The target is a bacterial HPt domain-containing protein.

Target sequence: MGQIWTIDDLADRGFVVEDGLEMCAGDEELYLEVLEEALAEGEEKIPLLRRLYEQKDYEGYLVEVHGLKNAMRSIGANHLSEAAKIQEFAVKEQTYEKIDENVEALLLEYQDVVDTLKELFRS

Starting binder sequence: QRKKENIKRKILILFIMIVRFFLDDSPGGHHSPRFSSRRERELPRASVSFFLRILIRYLEALFN

This is the structural model for those sequences.
């Protein structure tokens, strides 16, 4: 049994919780639902993004980092959202060296977000 | 009764979020610079699918 986490503990891990709550019109129950969906999606999307990158399927990669940008913004994970935006623009600009340089950092940060959310939802 | 009103409020909030992200990603109004991706039409759907899954759960709760 680990430490019980609250939404306030997310702020210590770099989440701008106020932004996520504002997206949910201050509804904390809804914010928890959005966070839980972000956890579920992240567990599937991390291996998906890695696979798309390894296959050089940049069209598929674009779709997934675009969705990541928006999902992370909705929960206040603003640094990861910005990292995903940079990846999205790199695909659109066809600056693939920029993707190569930053994809591992993106995936590590995404894993850190997922791990944080896992702690929030451990009973 | 209060339970249903709470569910309806969450549905409204989610709908507004979906519209917000769908309009921001729609190709008509903010489409510049040039994009050459074949999958650009999929971006609005990718943006909202996350929230749609949550919305569907609340809709089911309201009608069941």
């Amino acid at each position: 049994m680990g430490q019980i986490w609250t939404i306030d503990d997310l702020a210590d891990r770099g989440f701008v919780v106020e932004d996520g709550l504002e997206m949910c019109a201050g509804d904390e129950e809804l914010y928890l639902e959005v966070l839980e969906e972000a956890l579920a999606e992240g567990e599937e999307k991390i291996p998906l993004l890695r696979r798309l990158y390894e296959q050089k399927d940049y069209e598929g990669y674009l779709v997934e980092v675009h969705g990541l940008k928006n999902a992370m913004r909705s929960i206040g994970a603003n640094h990861l959202s910005e990292a995903a935006k940079i990846q999205e623009f790199a695909v659109k600009e066809q600056t693939y060296e920029k993707i190569d340089e930053n994809v591992e950092a993106l995936l590590l940060e995404y894993q850190d977000v997922v791990d944080t959310l896992k702690e929030l939802f451990r009973s | 009764q209060r339970k249903k009103e709470n569910i309806k409020r969450k549905i409204l909030i989610l709908f507004i979020m979906i519209v917000r992200f769908f309009l921001d990603d729609s190709p008509g109004g903010h489409h510049s610079p040039r994009f050459s991706s074949r999958r650009e039409r999929e971006l609005p759907r990718a943006s909202v699918s996350f929230f749609l899954r949550i919305l569907i759960r609340y809709l089911e709760a309201l009608f069941n």

Every statement about binding here comes from a prediction, and the structures too are computed rather than measured.

What happens when Lys10Val + Arg39Lys is applied to the starting binder? The pair is predicted to diminish binding sharply. In the binder's first helix, Lys10 forms salt bridges with the target's Asp27 and Glu29 and lies against Leu30; valine keeps only the Leu30 contact. In the second helix, Lys39 touches the target's Glu59 and Val63 just as arginine does. The lost salt bridges are therefore the likelier cause, and the starting design stays.

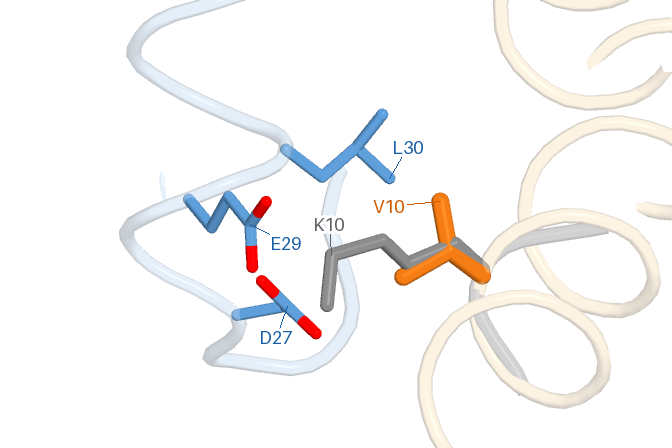
Lys10Val beside the target's Asp27, Glu29 and Leu30, with the old side chain gray, the new one orange and target residues blue. Here and below, any dashes link polar atoms that lie close in one sampled model; the text counts only contacts that most of the models share.

How does the starting design respond to Arg9Tyr + Leu43His? It underperforms in silico, and both mutations are dropped. Tyrosine gives up Arg9's salt bridge to the target's Asp27 and only grazes the surface. Leu43, in the second helix, rests on the target's Leu62, Val63 and His66, a partly greasy patch where the more polar histidine finds no lasting contact. The binder's Ser47 also loses its hydrogen bond to His66. Either mutation could be responsible.

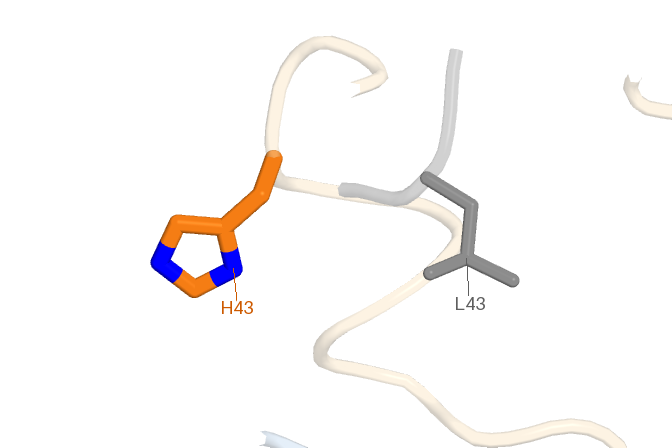
Leu43His, with the old binder laid onto the new pose and no target residue close enough to draw.

What does Met17Ile + Ser49Glu do? This step is predicted to boost binding, and the result becomes the best design so far. Ile17, in the first helix, sits against the target's Met23 as methionine did, while neither serine nor glutamate at 49 holds a steady contact. The binder's Asp25 even stops leaning on the target's His66. The contacts do not explain the gain, and neither mutation can be credited alone.

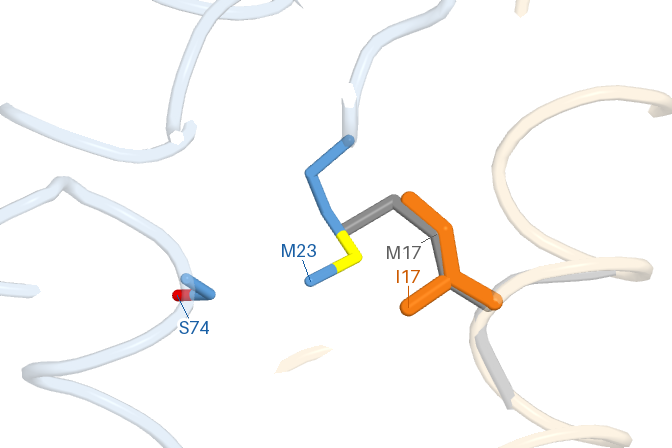
Met17Ile with the target's Met23 and Ser74.

Building on that design, how does Lys10Glu + Phe51Ile fare? It underperforms badly in silico and is discarded. The binder can no longer be placed on the target with confidence, so any explanation rests on the old contacts. Glutamate would put a negative charge where Lys10 pairs with the target's acidic Asp27 and Glu29, making repulsion plausible. Replacing the Phe51 ring, which touches the target's Val34 and Ser74, may add to the damage.

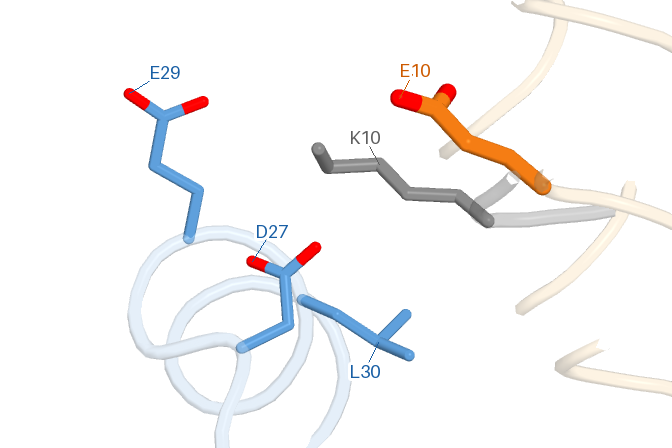
Lys10Glu with the target's Asp27, Glu29 and Leu30.

What about Arg34Gln + Phe51His? The prediction is a boost in binding, so both mutations join Ile17 and Glu49 in the best design so far. Binder position 34, in the loop, only skims the target before and after. His51 keeps a flat ring in the second helix but adds polar nitrogens, exchanging nonpolar contacts for a hydrogen bond to the target's Ser74. The binder's Phe21 also reaches Ser74, and Ser47 gains a backbone hydrogen bond with the target's Asn70. A better match to this polar patch is the likely reason, though His51 is not tested alone.

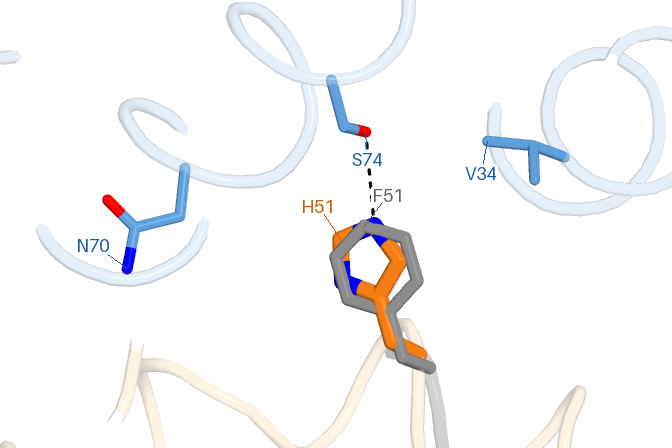
Phe51His with the target's Val34, Asn70 and Ser74.

Does Arg20Phe + Asp24Glu make a difference? Predicted binding is about the same, so the pair is not kept. Arg20, in the first helix, only brushes the target's Met23, whereas phenylalanine lies against Arg73. In the binder's loop, the longer Glu24 reaches that same arginine and forms a salt bridge that aspartate does not. Both additions look sensible, but an exposed salt bridge competes with water and may be worth little.

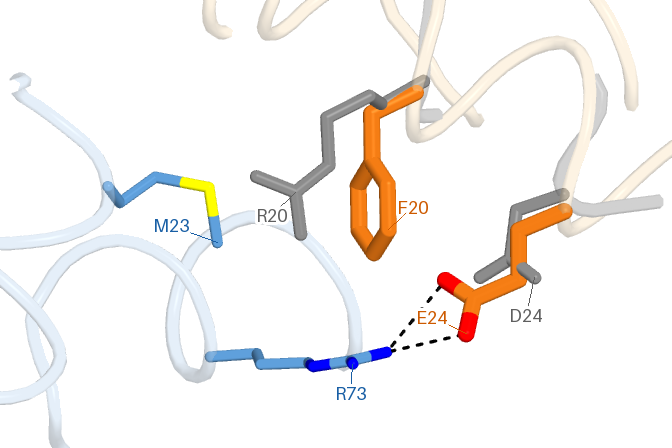
Arg20Phe + Asp24Glu with the target's Met23 and Arg73.

What follows from Phe50Leu + Arg53Lys? A steep fall in predicted binding leaves the best design so far unchanged. Phe50, in the second helix, nestles among the target's Val34, Glu37, Ala38, Glu41 and Ala71, and the smaller leucine no longer reaches Glu41. One turn along, Lys53 still touches Glu37 but loses both of arginine's salt bridges, to Glu37 and Glu41. The binder shifts, pulling its Ile13 off the target's Cys24 and Ala25. Loosening two neighbouring holds at once may be what unseats it.

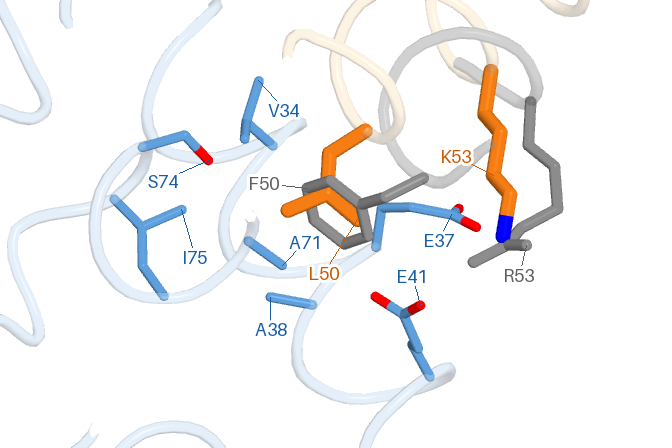
Phe50Leu + Arg53Lys with the target's Val34, Glu37, Ala38, Glu41, Ala71, Ser74 and Ile75.

What if the pairing is Arg53Lys + Tyr58Lys? This version performs on a par with the best design so far in silico and is set aside. Lys53 again loses the salt bridges and hardly meets the target's Glu37 and Glu41. Further along the helix, Lys58 trades tyrosine's contacts with the target's Leu30 and Glu33 for a salt bridge to Glu33. Either that bridge compensates, or Arg53 is dispensable while Phe50 remains.

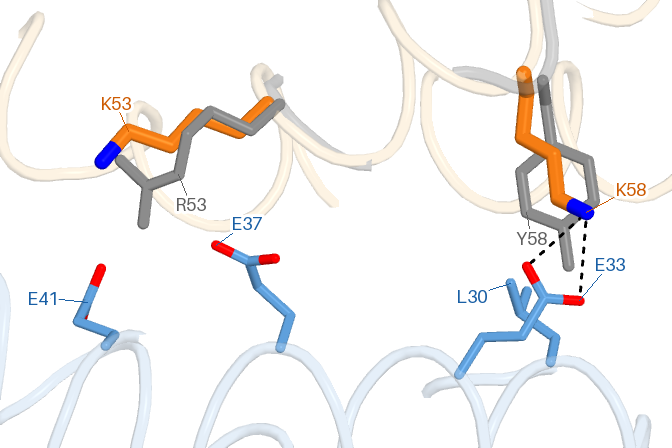
Arg53Lys + Tyr58Lys with the target's Leu30, Glu33, Glu37 and Glu41.

How does His30Lys + Tyr58Lys compare? Predicted binding holds level, and neither mutation is adopted. Lys58 again pairs with the target's Glu33, so a positive charge seems an acceptable substitute for the ring. In the binder's loop, Lys30 loses histidine's contact with the target's Phe89, and Phe35 slips off the target's Leu62 and Val91. These loop contacts appear to contribute little.

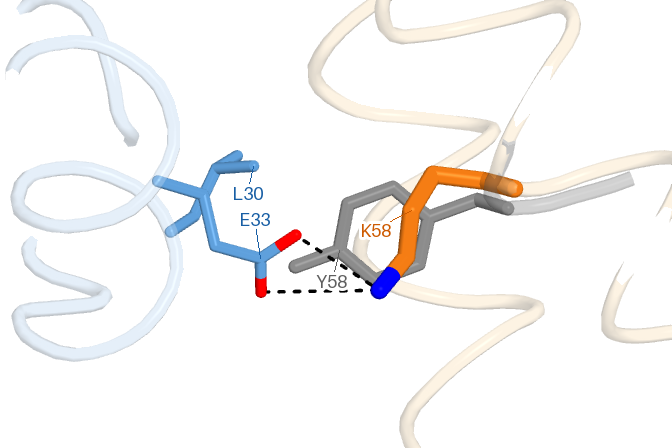
Tyr58Lys with the target's Leu30 and Glu33.

Where does Asp24Glu + Phe50Leu leave the binder? Its predicted binding is essentially unchanged, so the best design so far stands. Glu24 again bridges to the target's Arg73. Leu50 touches the target's Glu37, Ala38 and Glu41 but not Val34 or Ala71, and the binder's His51 picks up Val34. Leucine can thus serve here with Arg53 present, perhaps helped by Glu24. The large loss with Phe50Leu + Arg53Lys seems to belong to that combination.

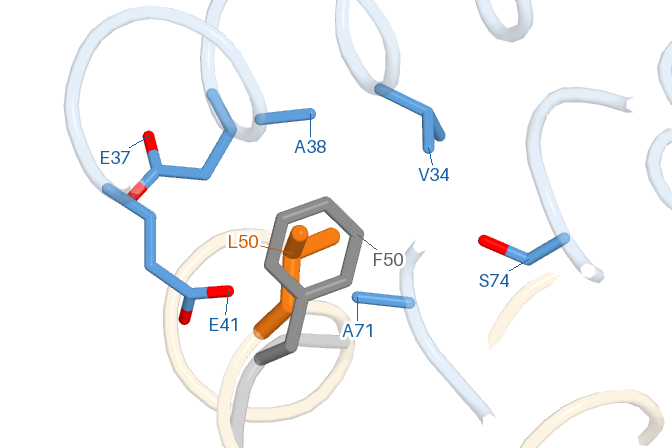
Phe50Leu with the target's Val34, Glu37, Ala38, Glu41, Ala71 and Ser74.

What is the effect of Ser37Ile + Arg39Gln? The pair neither outperforms nor underperforms in silico and is left behind. In the binder's loop, Ile37 loses serine's contact with the target's Glu59. Early in the second helix, Gln39 touches the target's Leu62 in place of arginine's Glu59, Gly60 and Val63. This part of the interface apparently tolerates rearrangement and does not require a positive charge at 39.

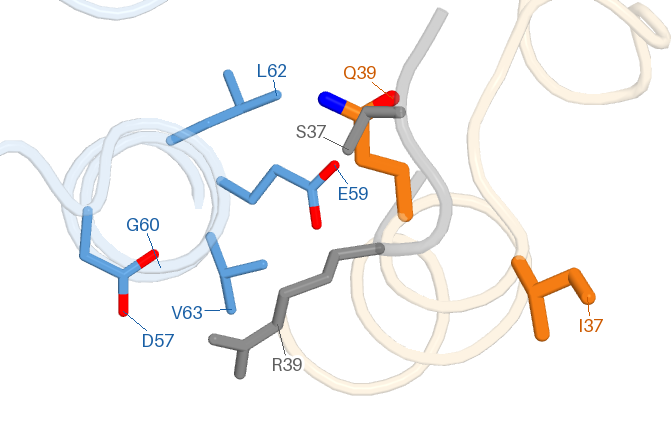
Ser37Ile + Arg39Gln with the target's Asp57, Glu59, Gly60, Leu62 and Val63.

What comes of Ser47Asn + Phe50Gln? The step is predicted to diminish binding greatly and is rejected. Asn47, in the second helix, preserves serine's hydrogen bonds to the target's His66 and Asn70 and presses against both, though the backbone bond is gone. Gln50 retains only the target's Glu37 and Ala38. A polar amide is probably a poor cover for the nonpolar Val34 and Ala71, but the extra bulk at 47 could share the blame.

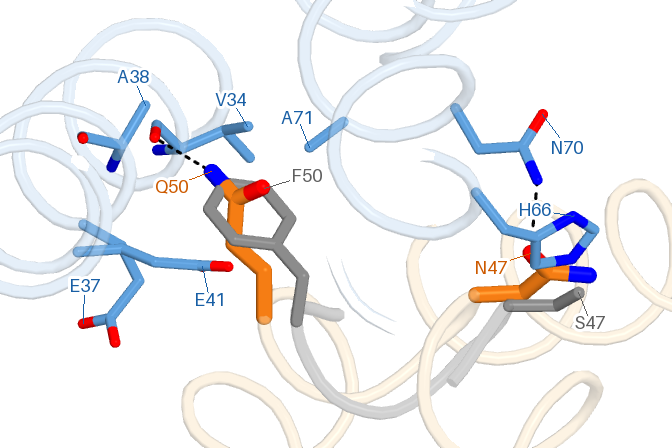
Ser47Asn + Phe50Gln with the target's Val34, Glu37, Ala38, Glu41, His66, Asn70 and Ala71.

How does the binder take Phe21Ser + Phe50Arg? It underperforms the best design so far in silico, and the mutations go no further. Ser21, in the first helix, is too short to keep the ring's contacts with the target's Asn70 and Ser74. Arg50 forms a salt bridge with the target's Glu41 and still touches Glu37 and Ala71, but leaves Val34 and Ala38. The binder's Glu49 gains a bridge to the target's Lys45 while coming near the like-charged Glu41. The new charge pairs apparently cannot make up for losing two rings.

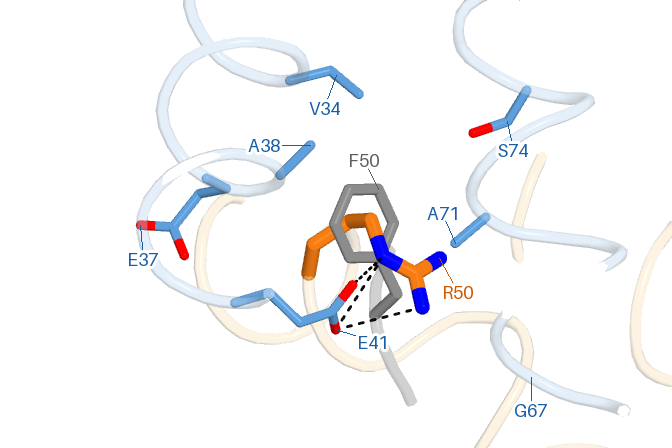
Phe50Arg with the target's Val34, Glu37, Ala38, Glu41, Gly67, Ala71 and Ser74.

What does Ile17Phe + Phe21Thr bring? It is predicted to diminish binding, so Ile17 and Phe21 stay. Phe17 maintains the contact with the target's Met23, but Thr21, like serine, has no steady partner. As in the previous step, the binder's Ser47 loses its backbone hydrogen bond with the target's Asn70. The repeated pattern suggests that a large side chain at 21 helps seat this region, although both steps include another mutation.

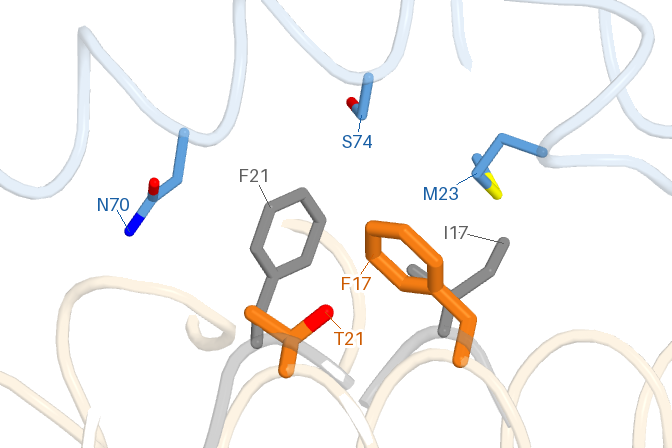
Ile17Phe + Phe21Thr with the target's Met23, Asn70 and Ser74.

Do the loop mutations His30Lys + Ser37Glu matter? The prediction shows no real change, and they are not carried forward. Lys30 lets go of the target's Phe89, and Glu37 of the target's Glu59. Meanwhile the binder's Arg38 and Arg39 form salt bridges with the target's Asp57 and Glu59, respectively. Once more, the loop and its neighbours seem able to swap one set of contacts for another at little cost.

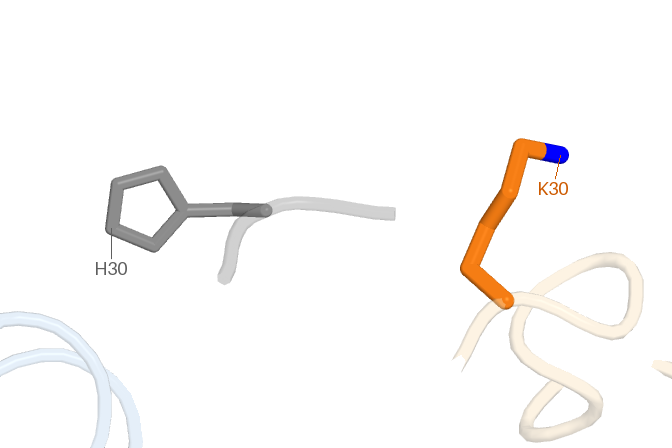
His30Lys, with the old binder laid onto the new pose and no target residue near enough to show.

And Ser32Arg + Phe50Tyr? This pair underperforms by a wide margin in silico and is not retained. Ser32, in the loop, only grazes the target, and arginine finds no stable partner. Tyr50 keeps all of phenylalanine's contacts and adds a hydrogen bond to the backbone of the target's Ala71. However, the binder's His51 loses its bond to Ser74, and Leu43 and Ser47 lose their backbone bonds with the target's His66 and Asn70. Fitting in the hydroxyl may nudge the helix out of place, though an effect of Arg32 cannot be excluded.

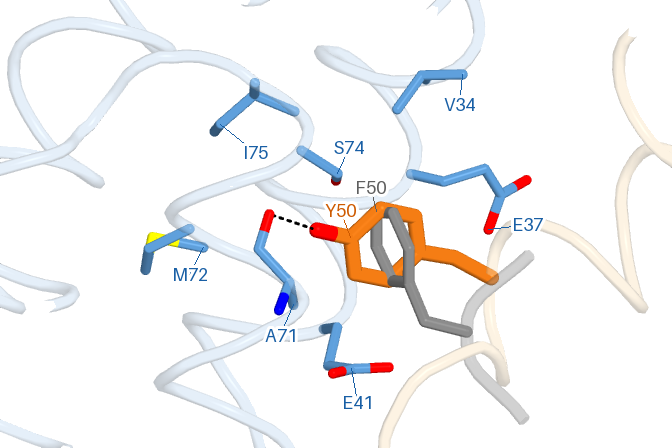
Phe50Tyr with the target's Val34, Glu37, Glu41, Ala71, Met72, Ser74 and Ile75.

What results from Ile54Gln + Tyr58Phe? Predicted binding diminishes, and the best design so far remains. Both second-helix positions keep their target partners: Val34 and Glu37 for Gln54, Leu30 and Glu33 for Phe58. The binder's Lys10, however, moves its salt bridge from the target's Asp27 to Glu33. Since position 58 accepts even lysine, the likelier trouble is polar glutamine against Val34, or the disturbance of Lys10.

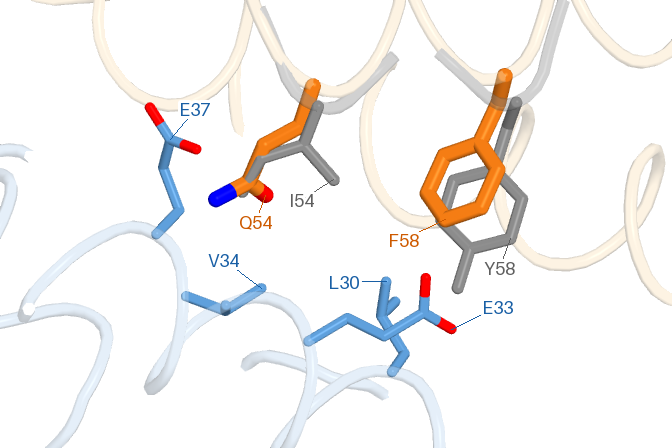
Ile54Gln + Tyr58Phe with the target's Leu30, Glu33, Val34 and Glu37.

The best design overall carries Met17Ile + Arg34Gln + Ser49Glu + Phe51His. It outperforms the starting binder in silico, and its interface is modelled with confidence.

Final binder sequence: QRKKENIKRKILILFIIIVRFFLDDSPGGHHSPQFSSRRERELPRASVEFHLRILIRYLEALFN

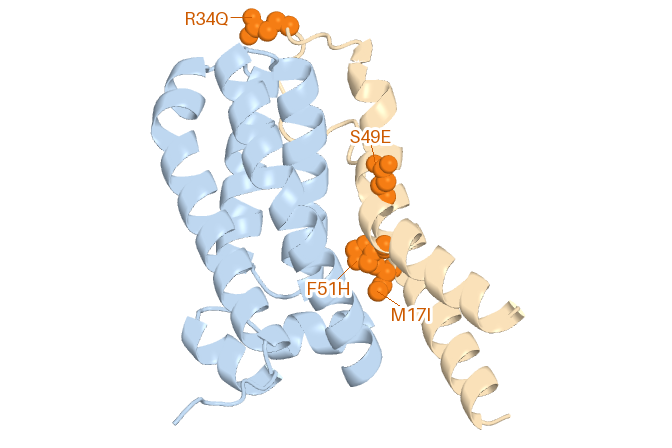
The whole final complex, with the target pale blue, the binder pale orange and side chains that differ from the start as orange spheres.

What, then, does this target want from a binder? Since the mutations come in pairs, each preference is an inference. In the binder's first helix, the predictions favor positive side chains, Lys10 especially and Arg9 beside it, facing the target's Asp27 and Glu29. Nonpolar Ile13, Leu14 and Ile17 cover the target's Met23, Cys24, Ala25 and Leu30, and a large ring at 21 lies over Asn70 and Ser74.

In the second helix, they favor nonpolar Leu43 against the target's Val63 and His66, small polar Ser47 bonding to His66 and Asn70, and His51 bonding to Ser74. Phe50 and Ile54 supply nonpolar bulk around the target's Val34, while Arg53 and Arg57 pair with the acidic rim of Glu33, Glu37 and Glu41. Positions 39 and 58 and the loop sites tested are more forgiving.

The predictions argue against removing or reversing the charge at 10, shrinking 21, putting polar groups at 43, 50 or 54, and weakening 50 and 53 together. An added salt bridge or hydrogen bond does not by itself promise stronger predicted binding, particularly when existing contacts are displaced.